# Edits to an antibody Fv against a DUF5666 domain-containing protein

The target was a DUF5666 domain-containing protein from Bacteria candidate phyla.

Target sequence: MTAGVALLLGMFVTADAASVRVRCEKRADRSKISVDGNDLAAGSYTATATSGASSVTAAAKNAVGDEVEFDFDSNANDVAAGATSIPASFIQGNAVTGSIINASGQTVASSTVGCRVKN

Starting Fv, with heavy chain (HC) and light chain (LC) each numbered sequentially: VH: QVQLQESGPGLVKPSQTLSLTCTVSAYSITSKYDDNWIRQHPGKGLEWIGYIYYDGDPYYNPSLKSRVTISRDTSKNQFSLKLSSVTAADTAVYYCARDYNNQVFDSWGQGTTLTVSS VL: DIQMTQSPSSLSASVGDRVTITCRASQNIIMFVAWYQQKPGKVPKPLIYSASQLQSGVPSRFSGSGSGTDFTLTISSLQPEDVATYFCHQTLTSHDTFGAGTKLELK

Here is the predicted structure of the unmutated complex.
């Protein structure tokens, strides 16, 4: 409780709503997506990345502090380093939706973004 | 609080190279943001010049690509614009801005006026 | 390049009026439009992202709508401090493009 503000019956909620930063990058031979959750309660989270009809879910992991980061990549080196594997053609229409999902299966933050095209 | 601040010479002669620097505070230019240059000609709208990716790769407006270079100095948390072979048509207010989630330029510098005059 | 055609180029309205400003994209941009307010002598300030999402701290009298190619910024009840030029911005592609602006004045 905030000091001296909360009365026994007059509770208020200071809402730091969970948020997500989504970035995506499309190359002729690669799709790369990051889904980074912020202002999260302690606990376990997963993420989904969706583009067109394609969707993929990352393995769950615990927030560190109030943050969690998920990477999705078609590059084998990044997958070996812990990114969730996606096909190089995953990104469709230059748009991706990223969502952060808590241990109860609830989506706590979601964002749809345009992708940056690189060579 | 995120802040961006442009700096540069104010006045440049025709055919010279314009050089501007944006100094950034409260976030790192190596974070997952893209850092942009935009200009506004007197009494006109906004023209996007280019950005530099958080990994250091630049991307430019095709209409300016032959004359523009965007670079960065990560040790100073700065990114820069060079525009070569300037003419009076390059007179404008130049802004730096941060692109948030590829959705909006959420933080802008205050702008610096550049005049191209003999 | 995706062109953003903004209309009207200028308008005058009275305090309390409902004001609408439109942008048309030359191609389908889904909902990837941002809107900015620029007051005289000031830098552009973000108002709306993703066609309809209010930026933090923006008064609720501002709203955005549209999808595909046609987008609208609405001020439900004009206030004196809303005198500004308004710009739309397409954010789908790597080549960011802006509308030419709409200058809003008080009658």
């Amino acid at each position: 409780m905030t000091a001296g503000v909360a009365l026994l019956l007059g509770m208020f909620v200071t809402a730091d709503a969970a948020s997500v930063r989504v970035r995506c990058e499309k190359r002729a031979d690669r799709s790369k997506i990051s889904v980074d959750g912020n202002d999260l309660a302690a606990g376990s989270y997963t993420a989904t990345a969706t583009s067109g009809a394609s969707s993929v879910t990352a393995a769950a992991k615990n927030a560190v502090g109030d943050e969690v980061e998920f990477d999705f990549d078609s590059n084998a080196n990044d997958v070996a380093a812990g990114a969730t594997s996606i096909p190089a053609s995953f990104i469709q229409g230059n748009a991706v939706t990223g969502s952060i999902i808590n241990a109860s299966g609830q989506t706590v933050a979601s964002s749809t973004v345009g992708c940056r095209v690189k060579n | 609080q995120v802040q961006l601040q442009e700096s540069g010479p104010g006045l440049v002669k025709p055919s010279q190279t314009l050089s501007l620097t944006c100094t950034v505070s409260a976030y790192s230019i190596t974070s997952k943001y893209d850092d942009n240059w935009i200009r506004q000609h007197p009494g006109k709208g906004l023209e996007w010049i280019g950005y530099i990716y958080y990994d250091g790769d630049p991307y430019y407006n095709p209409s300016l690509k032959s004359r523009v270079t965007i670079s960065r100095d990560t040790s100073k948390n700065q990114f820069s614009l060079k525009l070569s072979s300037v003419t009076a048509a390059d007179t404008a207010v130049y802004y730096c801005a941060r692109d948030y989630n590829n959705q909006v330029f959420d933080s802008w510098g205050q702008g610096t006026t550049l005049t191209v005059s003999s | 390049d995706i062109q953003m055609t903004q209309s009207p180029s200028s308008l005058s309205a009275s305090v309390g009026d409902r004001v609408t400003i439109t942008c048309r994209a030359s191609q389908n941009i889904i909902m990837f439009v941002a809107w900015y307010q620029q007051k005289p002598g000031k830098v552009p300030k973000p108002l709306i992202y993703s066609a309809s999402q209010l930026q933090s701290g923006v008064p609720s009298r501002f709203s955005g709508s549209g999808s595909g190619t046609d987008f609208t910024l609405t001020i439900s009840s004009l206030q004196p401090e809303d005198v500004a030029t308004y710009f739309c911005h397409q954010t789908l592609t790597s080549h960011d493009t802006f509308g030419a602006g709409t200058k809003l004045e008080l009658k």

All structures and binding outcomes reported here were computed, and none was measured experimentally.

Mutant 1. With HC Y to F at position 33 and Y to N at position 53, computed binding stayed about level. HC F33 lay against target R21 as the tyrosine had. HC N53 lost the ring's packing against target E25 and R116, but HC D55 gained a salt bridge to target K32 and HC Y59 met target K118, which may have compensated. The starting design remained the running best.

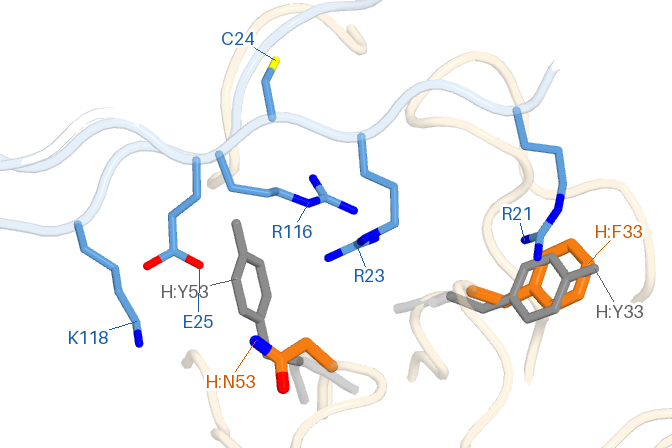
HC Y to F at position 33 and Y to N at position 53 near target R21, E25 and R116, with old side chains gray, new ones orange and target residues blue. In every panel, a dashed line is a polar contact in that particular model; the text goes by what most predictions agree on, which may be fewer bonds.

Mutant 2. HC D to R at position 34 and LC D to P at position 96 sent computed binding sharply down. HC D34 had formed salt bridges with target R23 and R116, and LC D96 with target R116. The mutant could not be placed reliably, plausibly because it removed negative charge and added positive charge beside these arginines.

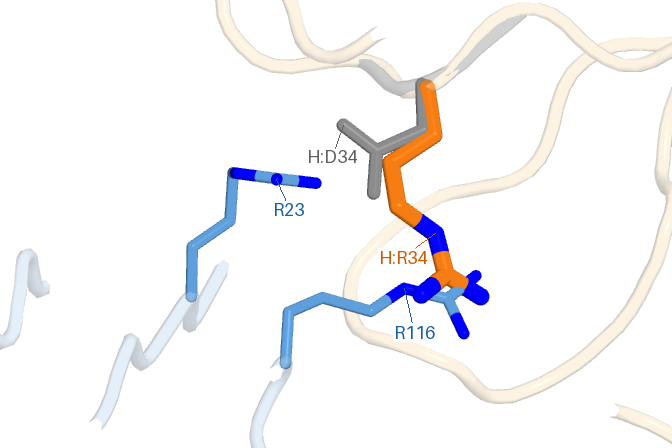
HC D to R at position 34, overlaid on the earlier pose, with target R23 and R116.

Mutant 3. HC D to M at position 34, with LC I to V at position 30 and F to Y at position 32, greatly underperformed in silico. No dependable pose emerged. Methionine could not reproduce the salt bridges of HC D34, and the added hydroxyl may have disturbed LC F32's fit against target A95 and T112 to G114. LC I30 had been peripheral.

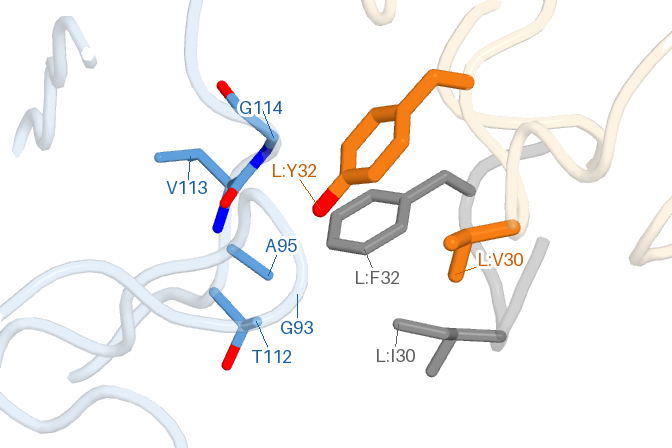
LC I to V at position 30 and F to Y at position 32, with target G93, A95 and T112 to G114.

Mutant 4. After HC D to S at position 55 and N to V at position 101, computed binding went far down. HC D55 had paired with target K118, despite lying near the like-charged target E25, and HC N101 had rested against target R21. The new binding mode was too uncertain to show which edit mattered.

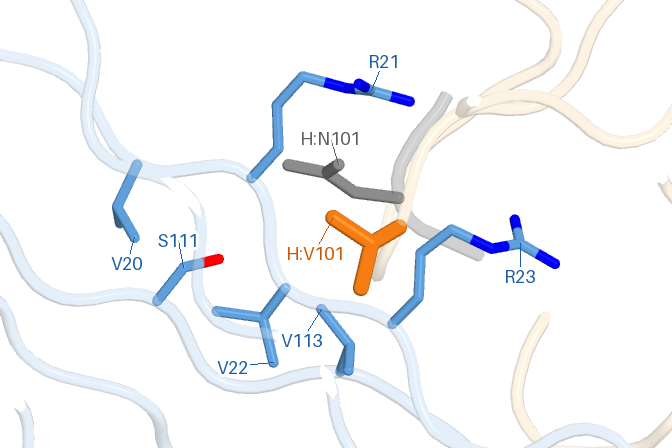
HC N to V at position 101, overlaid on the earlier pose, with target R21, R23 and V113.

Mutant 5. HC D to V at position 34 and D to P at position 99 underperformed severely in silico. The edits removed acids that had bridged to target R23 and R116, and no reliable complex was modelled. Lost charge pairing was a likely cause, although proline may also have distorted CDR-H3.

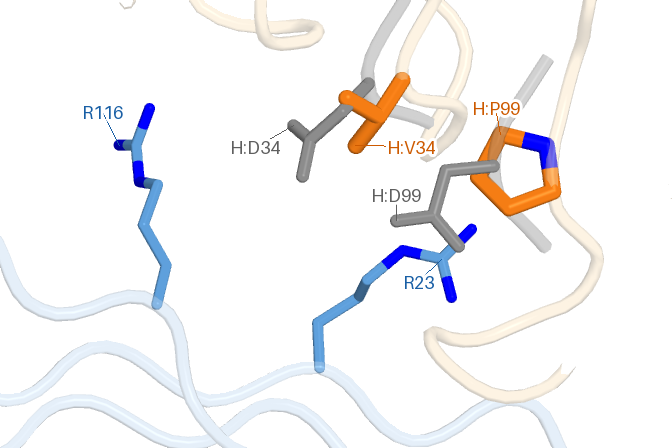
HC D to V at position 34 and D to P at position 99, with target R23 and R116.

Mutant 6. Combining HC K to Y at position 32 with LC M to Y at position 31 and S to F at position 50 drove computed binding steeply down. The pose was unresolved. Tyrosine could not replace the salt bridges from HC K32 to target D36 and D71, and the new LC rings may have crowded target T112.

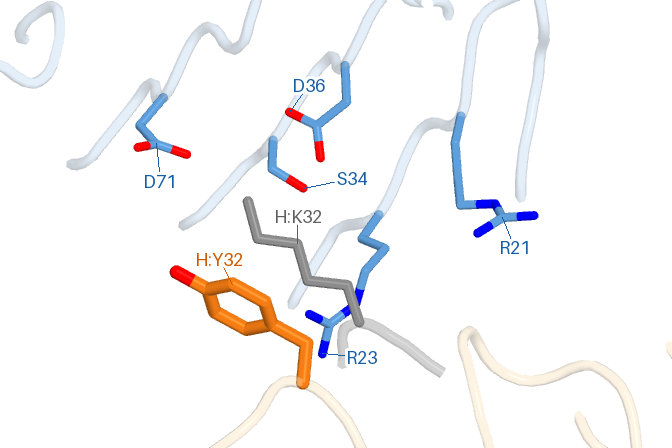
HC K to Y at position 32, with target R21, R23, S34, D36 and D71.

Mutant 7. HC Q to K at position 103 and LC F to L at position 32 outperformed the running best in silico by a wide margin. HC K103 kept the hydrogen bond to target S111 and the packing against V113, but lost the bond to the target T112 backbone. LC L32 retained only target V113 from the ring's broader footprint, and HC K32 lost contact with target S34 and D71. These losses did not explain the gain. Both edits were carried forward.

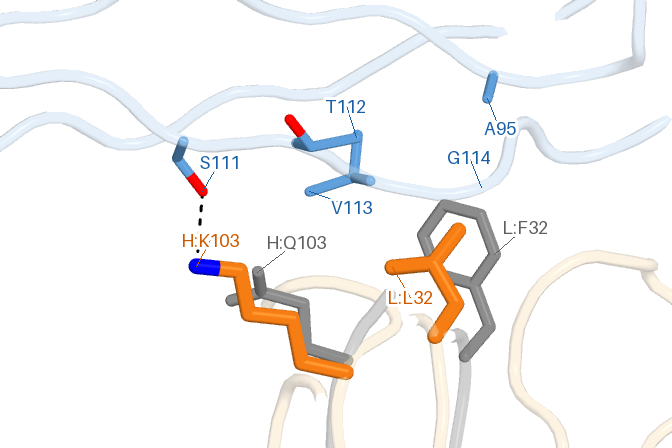
HC Q to K at position 103 and LC F to L at position 32, with target A95 and S111 to G114.

Mutant 8. With HC D to Y at position 57, HC Y to D at position 59 and LC T to N at position 93, computed binding went up. HC Y57 gave up the salt bridge to target K118 but still lay against it, and added a hydrogen bond to the target N119 backbone. The other edited residues only grazed the target, so tyrosine's longer reach was a plausible, unisolated contributor. Elsewhere, LC S94 exchanged a bond to the target V117 backbone for packing against target R116, and HC Y53 lost a hydrogen bond to target E25. This mutant became the running best.

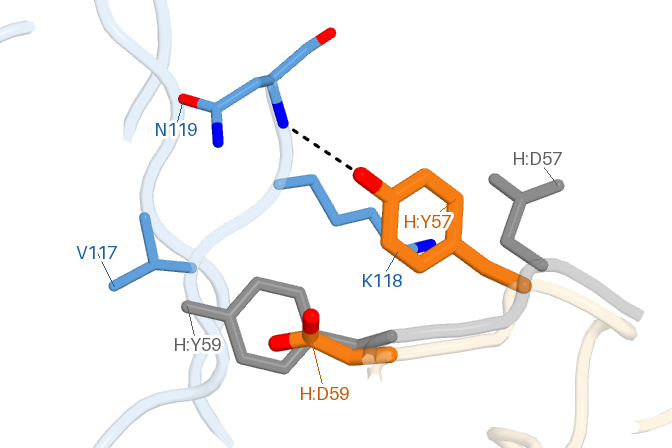
HC D to Y at position 57 and Y to D at position 59, with target V117, K118 and N119.

Mutant 9. HC Y to P at position 53 and N to D at position 102 strongly underperformed in silico. Proline still touched target R116 but no longer R23 or K118, and HC D102 lost the hydrogen bonds to target G114 and R116. HC D55 replaced HC D34 as a partner of target R116. An additional acid near the arginines was evidently not enough to offset these changes.

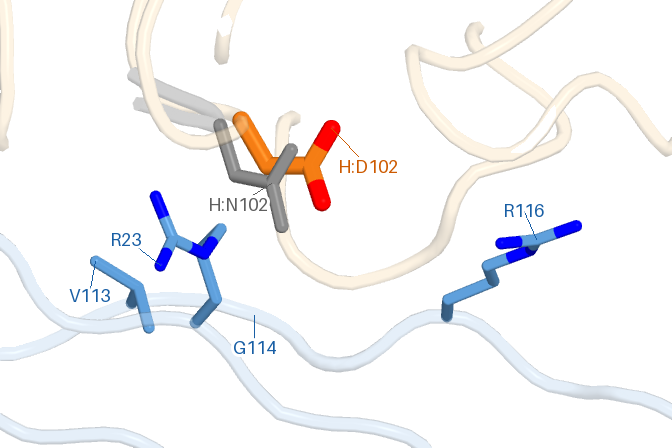
HC N to D at position 102, with target R23, V113, G114 and R116.

Mutant 10. HC D to K at position 34 and LC M to K at position 31 brought computed binding down. Neither lysine made a lasting contact, so the original bridges to target R23 and R116 and the packing against target T112 disappeared. HC D55 picked up target R116, perhaps softening the loss, but HC Y51, Y53 and Y54 each shed packing contacts.

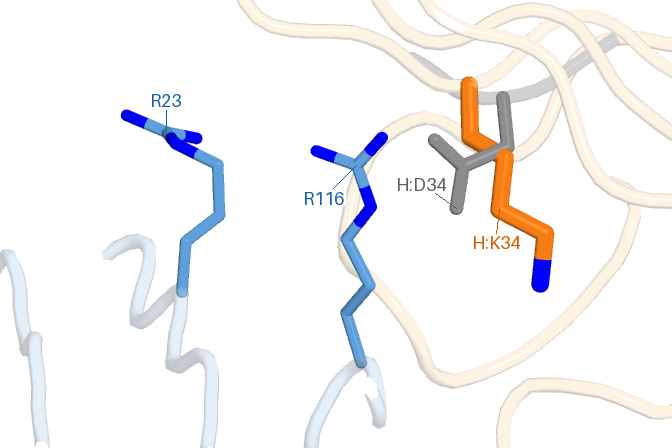
HC D to K at position 34, with target R23 and R116.

Mutant 11. With HC D to E at position 34, N to P at position 101 and K to G at position 103, computed binding went down steeply. The Fv adopted a different pose. HC E34 bridged target R116 and K118 instead of R23 and R116, and approached the like-charged target E25. HC P101 lost the hydrogen bond to target R21, and HC G103 left target S111 and V113. Conserving the charge at HC 34 did not preserve the interface in this combination.

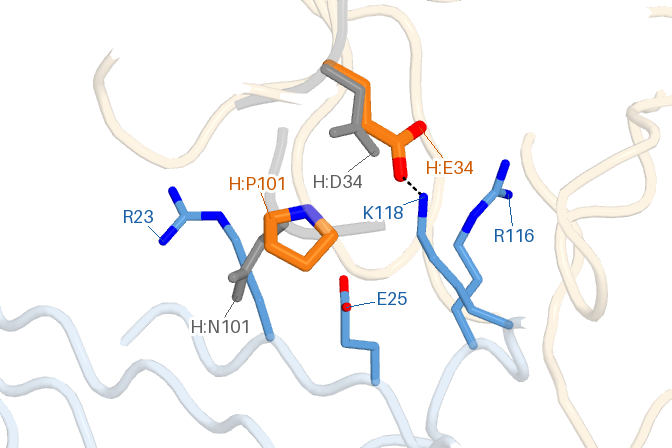
HC D to E at position 34 and N to P at position 101, with the earlier binder overlaid on the mutant's pose near target R23, E25, R116 and K118.

Mutant 12. HC D to N at position 55 and Y to R at position 57 underperformed heavily in silico. HC N55 lost the bridge to target K118, while HC R57 lost the bond to target N119 and sat near target R27 and K118. Making CDR-H2 more positive probably set it against this basic patch.

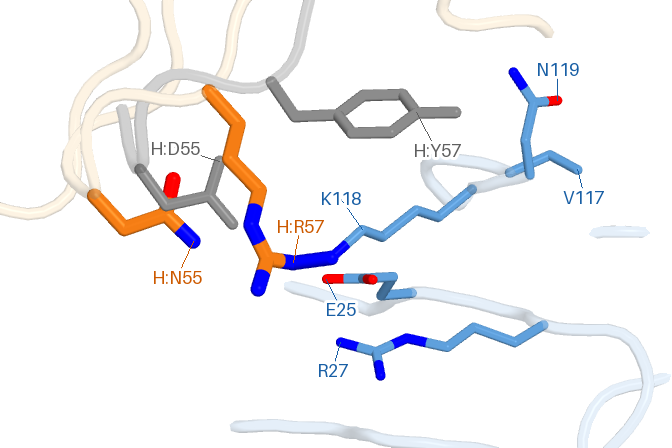
HC D to N at position 55 and Y to R at position 57, with target E25, R27, K118 and N119.

Mutant 13. LC L to Y at position 32 and S to F at position 94 took computed binding far down. LC L32 had contacted target V113, and LC S94 target R116. The larger rings may not have fitted, but without a trustworthy pose this remained conjecture.

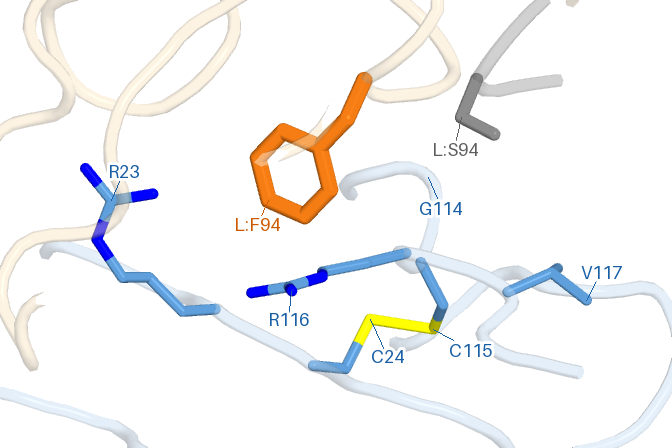
LC S to F at position 94, with target R23 and G114 to V117.

Mutant 14. The combination of HC Y to N at position 53, Y to K at position 57 and D to N at position 99 greatly underperformed in silico. The tyrosines' packing against the target's basic side chains was lost, and HC K57 approached target R27. HC N99 reduced the salt bridge with target R116 to a hydrogen bond, and HC D55 parted from target K118. Because HC N53 had been tolerated in mutant 1, albeit in another background, the charge edits were the likelier causes.

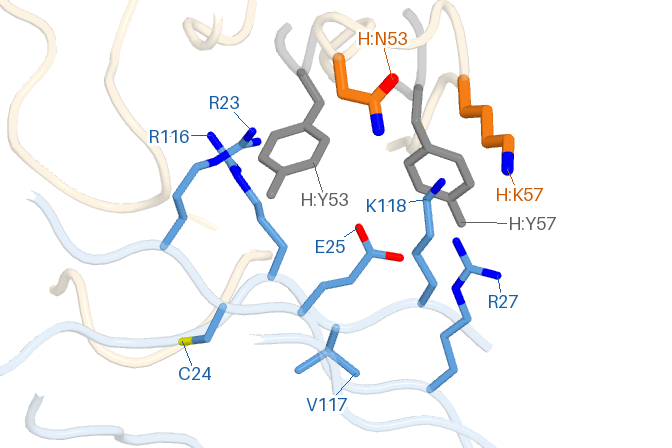
HC Y to N at position 53 and Y to K at position 57, with target E25, R27, R116 and K118.

Mutant 15. HC Y to T at position 33 and N to L at position 102 outperformed the running best in silico. HC T33 only brushed target R21, where the ring had packed. HC L102 traded hydrogen bonds to target G114 and R116 for packing against target R23 and V113, and HC K32 gained a hydrogen bond to target S34. Leucine may have suited the valine and the arginine's aliphatic stem, though its effect was not isolated. Both edits were kept.

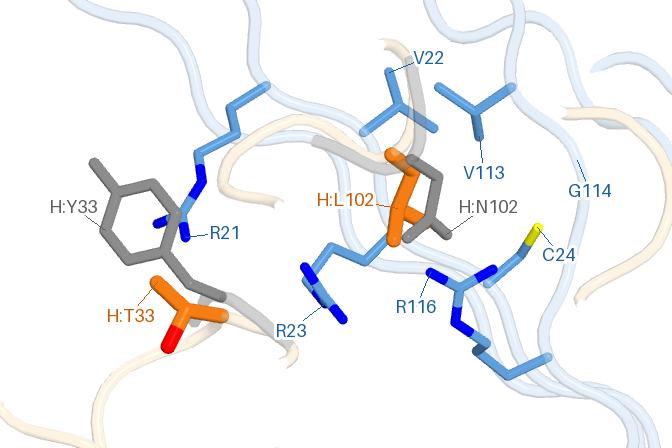
HC Y to T at position 33 and N to L at position 102, with target R21, R23, V113, G114 and R116.

Mutant 16. Following HC K to Y at position 32, Y to P at position 53 and Y to R at position 54, computed binding went sharply down. HC Y32 kept its backbone hydrogen bonds to target R21 and R23 but lost the lysine's links to target S34 and D36. HC P53 and R54 made no persistent contact, and HC Y57 left target K118 and N119, suggesting that much of CDR-H2 had disengaged.

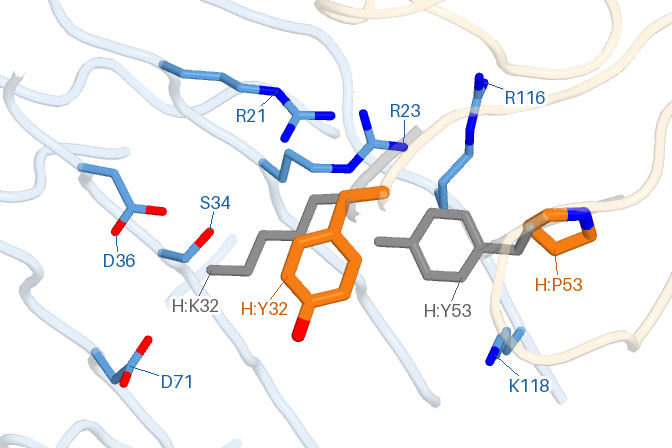
HC K to Y at position 32 and Y to P at position 53, with target R21, R23, D36, R116 and K118.

Mutant 15 was the best design overall and far outperformed the starting Fv in silico. It carried HC T33, Y57, D59, L102 and K103, together with LC L32 and N93.

Final sequence: VH: QVQLQESGPGLVKPSQTLSLTCTVSAYSITSKTDDNWIRQHPGKGLEWIGYIYYDGYPDYNPSLKSRVTISRDTSKNQFSLKLSSVTAADTAVYYCARDYNLKVFDSWGQGTTLTVSS VL: DIQMTQSPSSLSASVGDRVTITCRASQNIIMLVAWYQQKPGKVPKPLIYSASQLQSGVPSRFSGSGSGTDFTLTISSLQPEDVATYFCHQTLNSHDTFGAGTKLELK

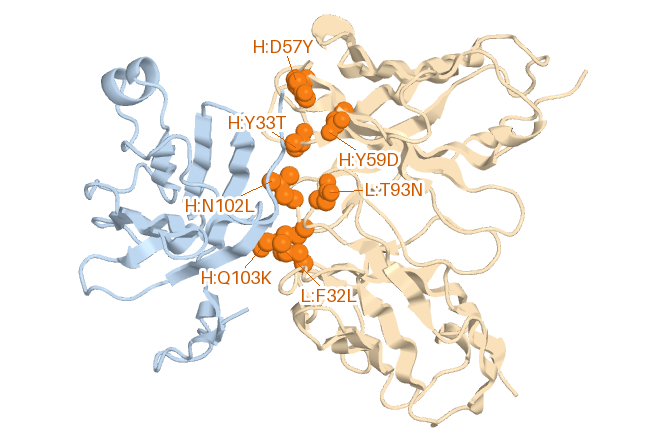
The final complex, with the target pale blue, the binder pale orange and side chains that differ from the start as orange spheres.

The predictions favored a binder that met the target's basic surface with acids and tyrosines. HC D34 paired with target R23 and R116, HC D99 with target R116, and HC D55 with target K118. HC Y51, Y53, Y54, Y57 and Y100 lay against these side chains and target R21, while HC K32 supplied a positive partner for target D36. Around target V113, the favored designs used side chains with aliphatic bulk: HC L102, LC L32 and HC K103, which also hydrogen-bonded to target S111.

The predictions disfavored every mutant that replaced HC D34, as well as those with positive residues at HC 54 or 57, proline in the contacting loops, or tyrosine at position 32 of either chain. Since every mutant combined edits, these preferences were inferred from patterns and were not established for any single position.